# Substitutions in a nanobody modelled against a YokE-like PH domain protein

The target was a YokE-like PH domain-containing protein from Enterococcus.

Target sequence: MGFILQHEELKNYLKERNLLFGSDKIVYAQLPAENYAWLSITTKSIVILQVDMFGRLVKEGELVLNAEQTAFRFMENTFASYNFIAKENEKNEEFFIFKISKRILGNKQHKRDLEDLKQLYIKK

Starting nanobody, numbered sequentially: QVQLVESGGGLVQPRGSLRLSCAASGFLFGLARMSWYRQAPGKEREMVSTISPSGSSTNYSDSVKGRFTISRDNAKNTVYLHMNSLKPEDTAVYYCNANGLSSNPWGQGTQVTVSS

Predicted structure:
Amino acid sequence: MGFILQHEELKNYLKERNLLFGSDKIVYAQLPAENYAWLSITTKSIVILQVDMFGRLVKEGELVLNAEQTAFRFMENTFASYNFIAKENEKNEEFFIFKISKRILGNKQHKRDLEDLKQLYIKK
Amino acid sequence: QVQLVESGGGLVQPRGSLRLSCAASGFLFGLARMSWYRQAPGKEREMVSTISPSGSSTNYSDSVKGRFTISRDNAKNTVYLHMNSLKPEDTAVYYCNANGLSSNPWGQGTQVTVSS
């Protein structure tokens, strides 16, 4: 049985893990190899919260990308989605593409946070 | 749960070779920089080698450069350390670890013993 996590639940989890920074924008993303995750994005970091096949958080497996060591770009991919690109500054050889749909059925806050991120990163 | 399980250690003669494996689960392995560390009795844990998420970039400590090779297989969620020209000084428990994990767990490690 699958479900779509709500931002309140995601923020509670992030706070429990000391990974909530107050300005977090939280969006759902598709990753390579058919993996899915919630991304909590601030100017300092991106926290990657993997979900399992039932939409539940994979607990304690969070990955944190440091924004000062990682270049981030938001690029429109299709009418319905964006590519969010993270490139590791130290090497400039690694980049990851997160595909982010413009809306997620059952989670209206995803769209709101994505629009806020657009204002911060697109055409930067 | 994050799990890191090291294996492949053992007793080997000087100038011998071993291949260590680290099976990882519970996180997005393909997005993590992976490292090998070692700890000899009475000493601090030290970094041995690191490999970028794609495997395109590697680094080695001076003590192992030219003798050890790190690699990864992202389809199997496994990182390897191929150790050649082993010396008694390489005797230690070897651990793998992922950079950027919020929990930062350590496995039990695998013992490498190079006899004299």

All structures were computed, and binding outcomes were judged from these predicted interfaces rather than measured.

## G26L

G26, in the nanobody's CDR1, only grazed target Q50, V58 and G61. With G26L, predicted binding deteriorated sharply relative to the starting design, which remained the parent.

The leucine merely brushed target G61, while nearby binder L28 traded target N35 for I48 and binder S102 gained packing against target E62. Glycine may permit a loop shape that leucine disfavors, although the contacts alone did not explain so large a loss.

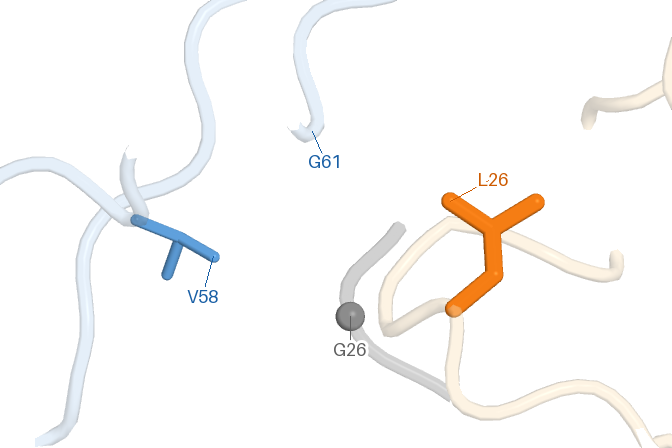
G26L near target V58 and G61, with the old residue in gray, the new side chain in orange and target residues in blue. Only one of the repeated predictions is pictured each time, with dashes for its possible hydrogen bonds; the discussion ignores those that don't recur across predictions.

## P53S

P53, in CDR2, rested against target E94 and F96. The P53S mutant was predicted to bind the target about as well as the parent and was not kept.

Serine held the contact with F96 but lost that with E94, and binder S57 came to lie against target N92. Another small residue could apparently stand in for the proline ring.

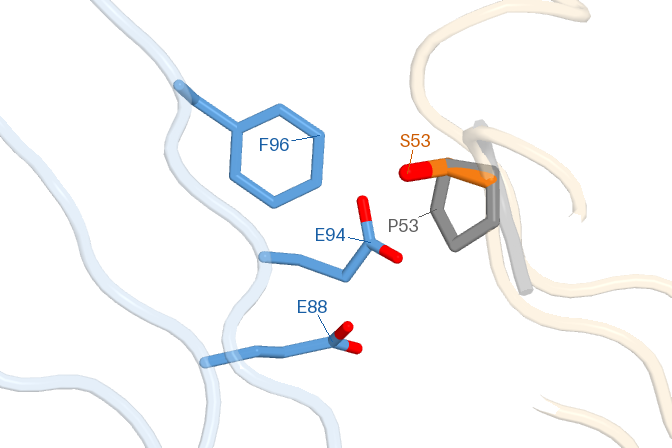
P53S with target E88, E94 and F96.

## G100L

G100, in CDR3, made a backbone-to-backbone hydrogen bond with V64 in a target strand. For the G100L mutant, predicted affinity declined steeply, and the parent was retained.

Leucine packed against target L63, but the hydrogen bond disappeared. Binder S52 also lost its hold on target E94, as did binder L101 on target G61. A side chain here probably kept the two backbones too far apart to pair.

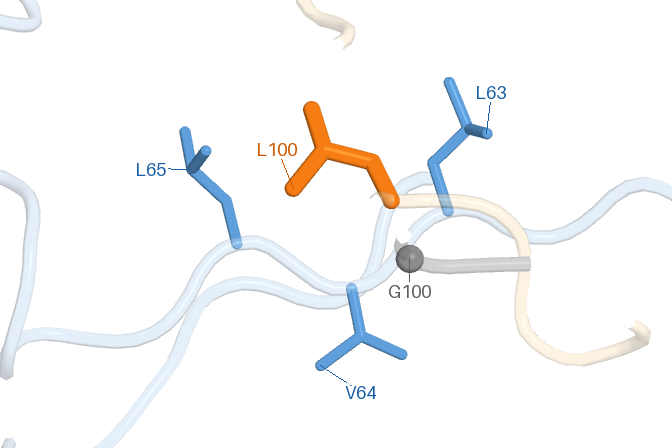
G100L beside target L63, V64 and L65.

## G100H

G100H put a polar ring in place of the same glycine that paired with target V64. Relative to the parent, modelled binding deteriorated severely, so the glycine stayed.

The mutant could not be placed reliably on the target, leaving no contacts to interpret. Since histidine and leucine differ in polarity, their bulk or the loss of glycine's flexibility was the likelier cause.

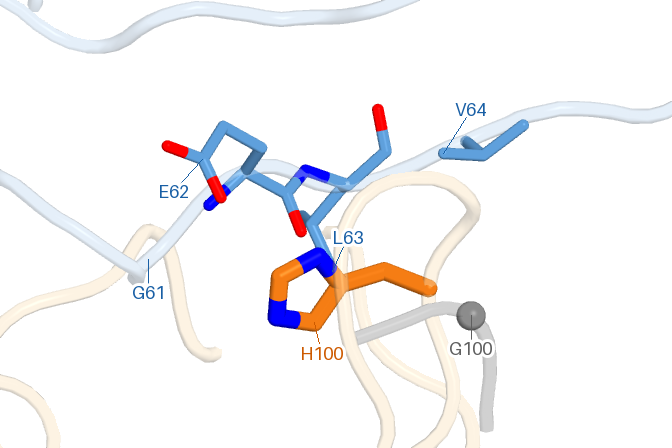
G100H superimposed on the parent's pose, with target G61, E62, L63 and V64.

## G30S

G30, in CDR1, made only marginal contact with target F96. The G30S mutant was expected to bind about as well as the parent and was set aside.

Serine found no consistent partner, and binder L101 lost its packing against target G61. Position 30 seemed to lie at the rim of the interface, where a hydroxyl added little.

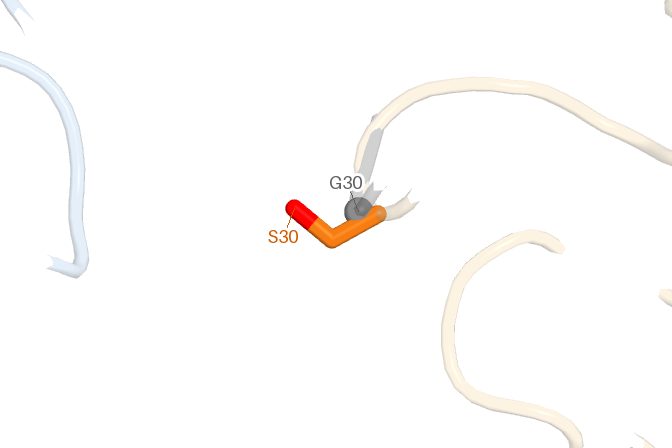
G30S, with no target residue near enough to be drawn.

## S57N

S57, in CDR2, was hydrogen-bonded to K91 in a target loop. For the S57N mutant, computed affinity held steady, and the parent stood.

Asparagine bonded to target E93 instead. Exchanging one polar contact for another on the same loop was probably an even trade.

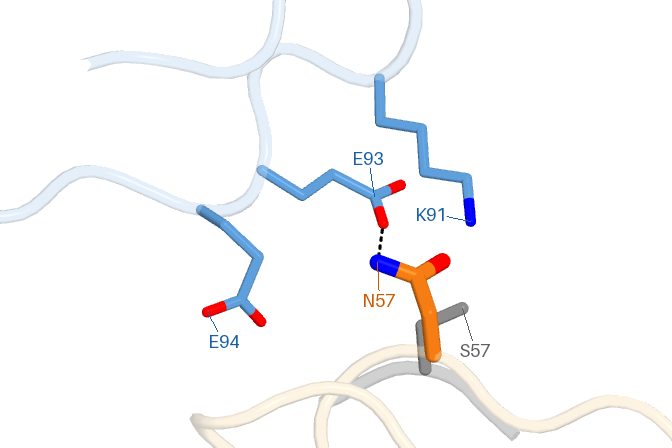
S57N with target K91, E93 and E94.

## S103T

S103, in CDR3, lay against target E60 and hydrogen-bonded to its backbone. With S103T, predicted binding was essentially unchanged, and the substitution was not adopted.

Threonine only skimmed target R17 and E60, and binder L101 no longer packed against target G61. That these losses cost so little suggested that the serine's contacts were dispensable.

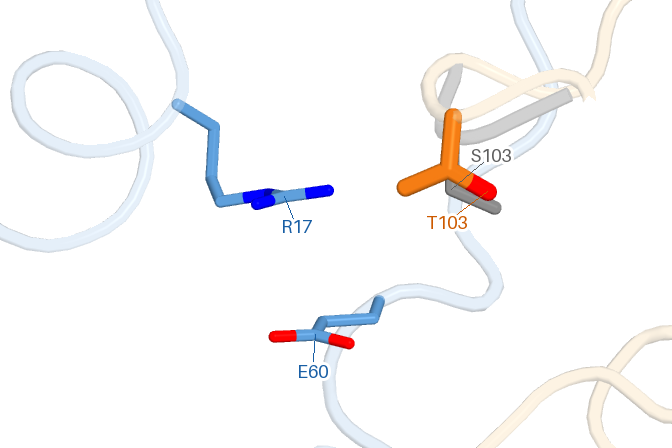
S103T near target R17 and E60.

## S54G

S54, in CDR2, hydrogen-bonded to target E94 through both its backbone and its hydroxyl. The S54G mutant was predicted to bind the target better and became the parent.

Glycine kept the backbone bond, and binder G55 added another to E94, although binder S52 stopped packing against that residue. Binder P53 gained contact with target E88, and binder L31 with the target's own L31. Glycine probably let the turn settle around the E94 carboxylate, with backbone NH groups compensating for the missing hydroxyl.

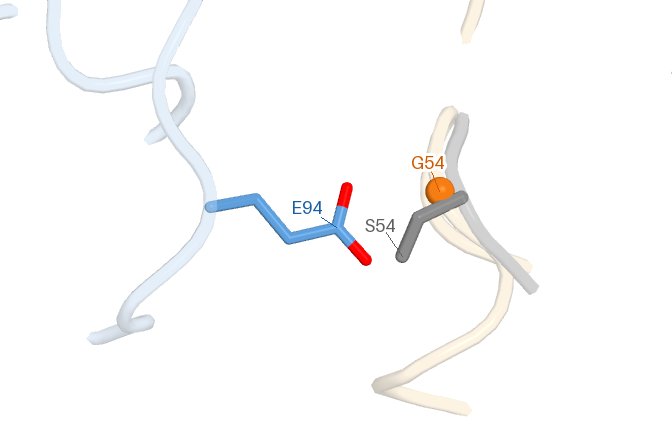
S54G beside target E94.

## P53I

In the new parent, binder P53 packed against target E88 and F96. For the P53I mutant, predicted affinity declined, so proline was retained.

Residue 53 gained a backbone hydrogen bond to target E94 but lost both packing contacts. The contact between binder L31 and target L31 also vanished, while binder S102 gained packing against target E62. The branched side chain was probably too large for a space that had accepted proline and serine.

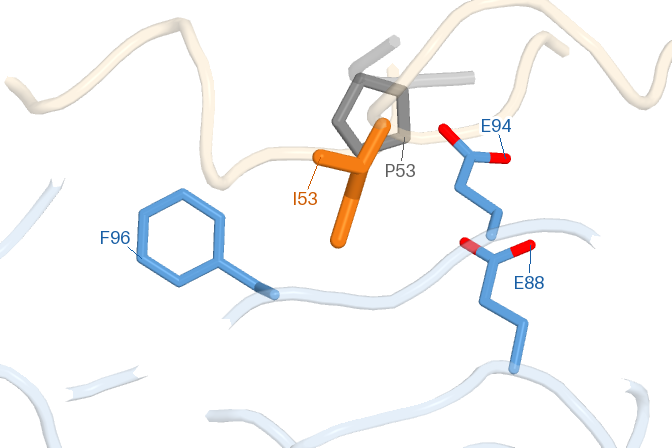
P53I with target E88, E94 and F96.

## S102H

S102, in CDR3, hydrogen-bonded to target R17 and E62 and also paired backbone to backbone with E62. With S102H, modelled binding improved relative to the parent, and the substitution was carried forward alongside S54G.

Histidine preserved the backbone pairing, bonded to the backbone of R17 and packed against target L19 and E62. Its ring can both hydrogen-bond and cover nonpolar surface, which probably let it use a patch beyond the reach of serine.

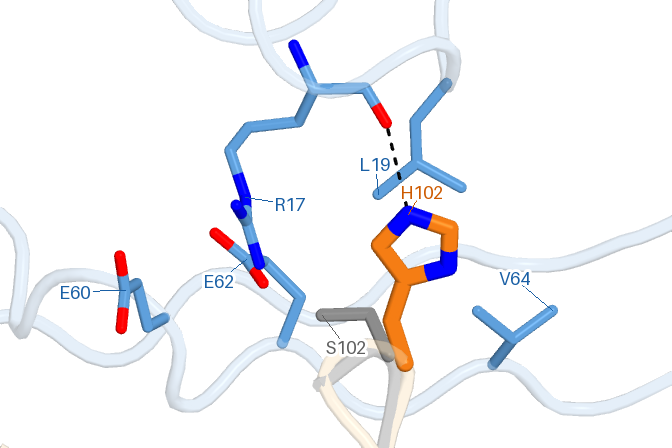
S102H among target R17, L19, E60, E62 and V64.

## P53A

P53A removed the CDR2 proline ring that rested on target E88 and F96. The mutant was predicted to bind the target better and became the parent, carrying S54G and S102H as well.

Alanine kept both packing contacts and added a backbone hydrogen bond to E88. Unlike proline, it has a backbone NH to donate, and its methyl group apparently fitted the available space. Serine also has this NH but had made no such bond, perhaps because it was tried before S54G altered the turn.

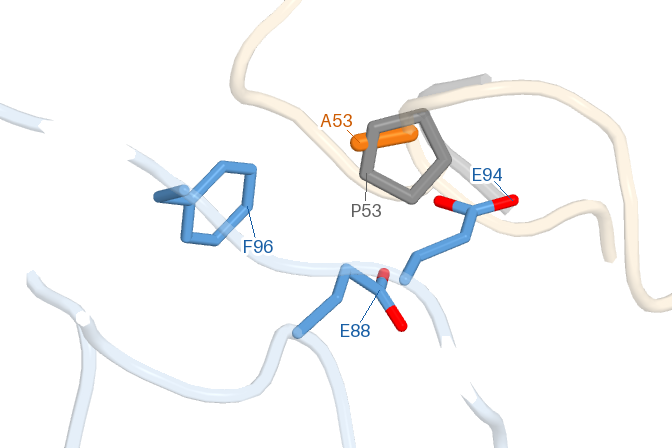
P53A with target E88, E94 and F96.

## A32K

A32, in CDR1, lightly touched target L63. For the A32K mutant, computed affinity declined sharply, and the parent was kept.

No dependable binding pose emerged, so contacts could not explain the result. One possibility was that a long, charged side chain could not be accommodated beside the hydrophobic L63.

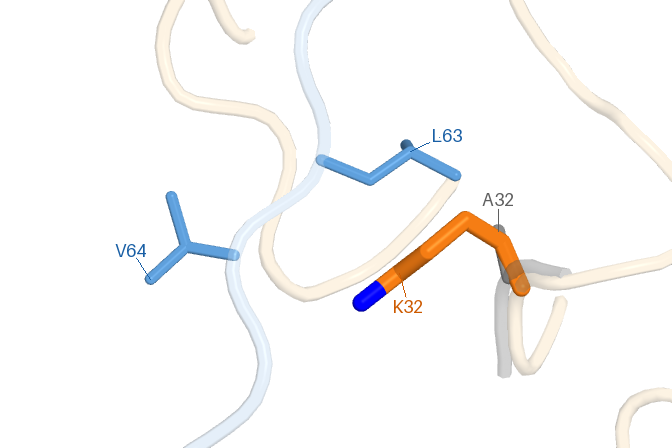
A32K near target L63 and V64.

## G100Y

G100Y placed a large aromatic residue where the CDR3 backbone paired with target V64. Relative to the parent, predicted binding deteriorated greatly, and the substitution was dropped.

As with histidine, the nanobody's position on the target was uncertain. Aliphatic, polar and aromatic replacements had fared alike, suggesting that close approach to this strand left no room for a large side chain.

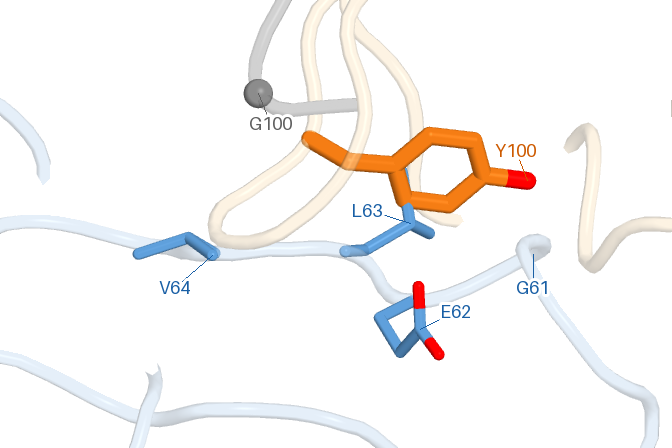
G100Y superimposed on the parent's pose, with target G61, E62, L63 and V64.

## A53R

Binder A53 packed against target E88 and F96 and made a backbone hydrogen bond to E88. The A53R mutant was expected to bind the target worse, so alanine stayed.

Arginine formed a salt bridge with E88 and still touched F96, but its backbone bond went to target E94 instead. Isoleucine had shown that same backbone bond, hinting that large residues shifted the loop. The charge pair apparently did not repay the cost of the added bulk.

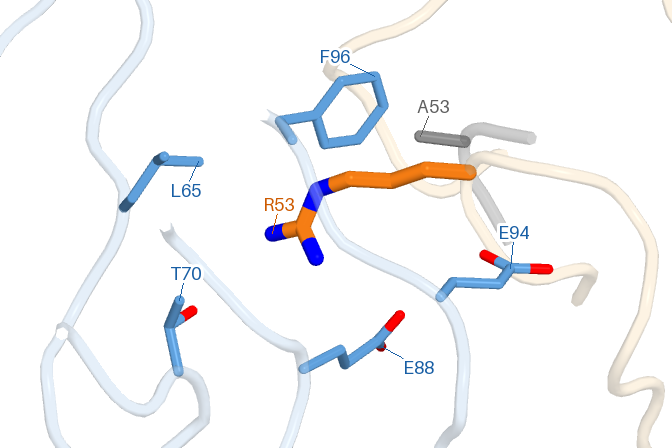
A53R among target L65, T70, E88, E94 and F96.

## S56R

S56, in CDR2, lay against target E94 and hydrogen-bonded to it through both backbone and side chain. For the S56R mutant, modelled affinity declined, and serine was retained.

Arginine kept the packing and the backbone bond, but lost the side-chain bond and formed no salt bridge. A short, well-placed hydroxyl seemed to suit this carboxylate better than a positive charge on a long, flexible chain.

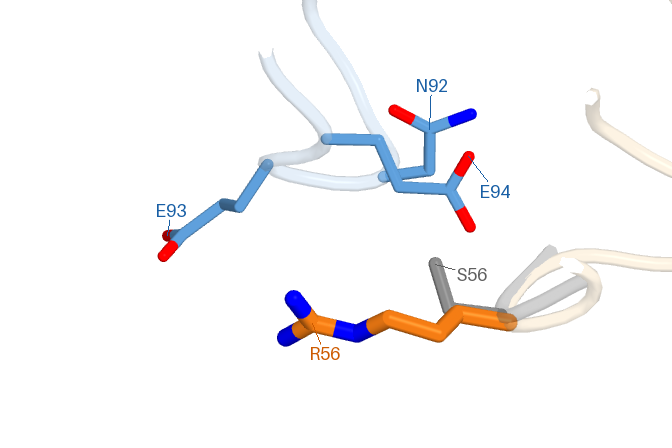
S56R with target N92, E93 and E94.

## G30F

G30F added an aromatic ring at the CDR1 glycine that grazed target F96. Predicted binding remained about the same, and the parent was not replaced.

Phenylalanine packed against target P32 and N35, yet these new contacts brought no evident benefit. Together with G30S, this pointed to a tolerant position at the periphery.

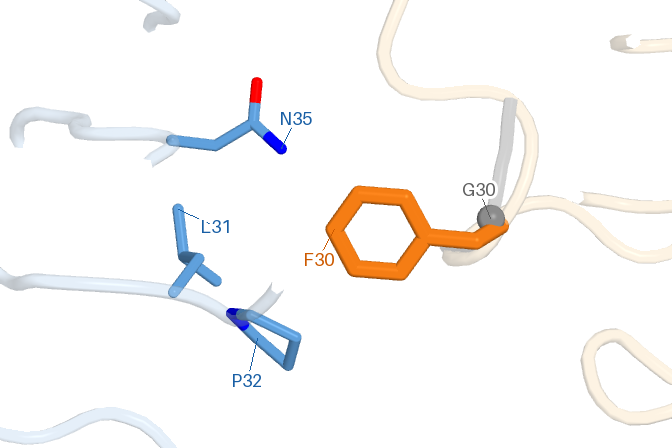
G30F near target L31, P32 and N35.

## P53A, S54G and S102H together

The best design overall carried P53A, S54G and S102H. It was predicted to bind far better than the starting nanobody, and its interface was modelled with confidence.

Final sequence: QVQLVESGGGLVQPRGSLRLSCAASGFLFGLARMSWYRQAPGKEREMVSTISAGGSSTNYSDSVKGRFTISRDNAKNTVYLHMNSLKPEDTAVYYCNANGLHSNPWGQGTQVTVSS

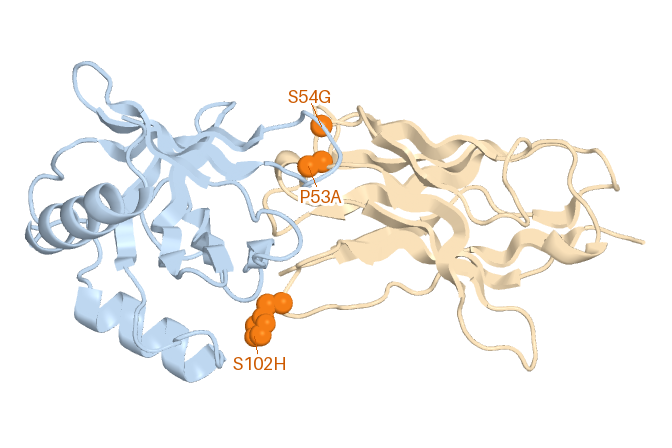
The final complex, with the target in pale blue, the nanobody in pale orange and the substitutions P53A, S54G and S102H as orange spheres.

The predictions favored a binder whose backbone could approach the target closely in two places. In CDR2, this meant small residues: alanine at 53 against target E88 and F96, and glycines at 54 and 55 flanked by serines at 52 and 56, hydrogen-bonding to target E94. In CDR3, it meant glycine at 100 pairing with target V64, and histidine at 102 pairing with target E62 while reaching target R17 and L19.

The salt bridge from binder R33 to target E88 was present in both the starting and final designs, as was packing by the hydrophobic binder residues F27, L28, L31 and L101, although none of these was varied. Binder positions 30, 57 and 103 tolerated the substitutions tried, without predicted gain.

The predictions argued against bulky residues at binder positions 26, 53 and 100, lysine at 32 and arginine at 56. Even beside the target's glutamates, they favored compact hydrogen-bond donors over added positive charge.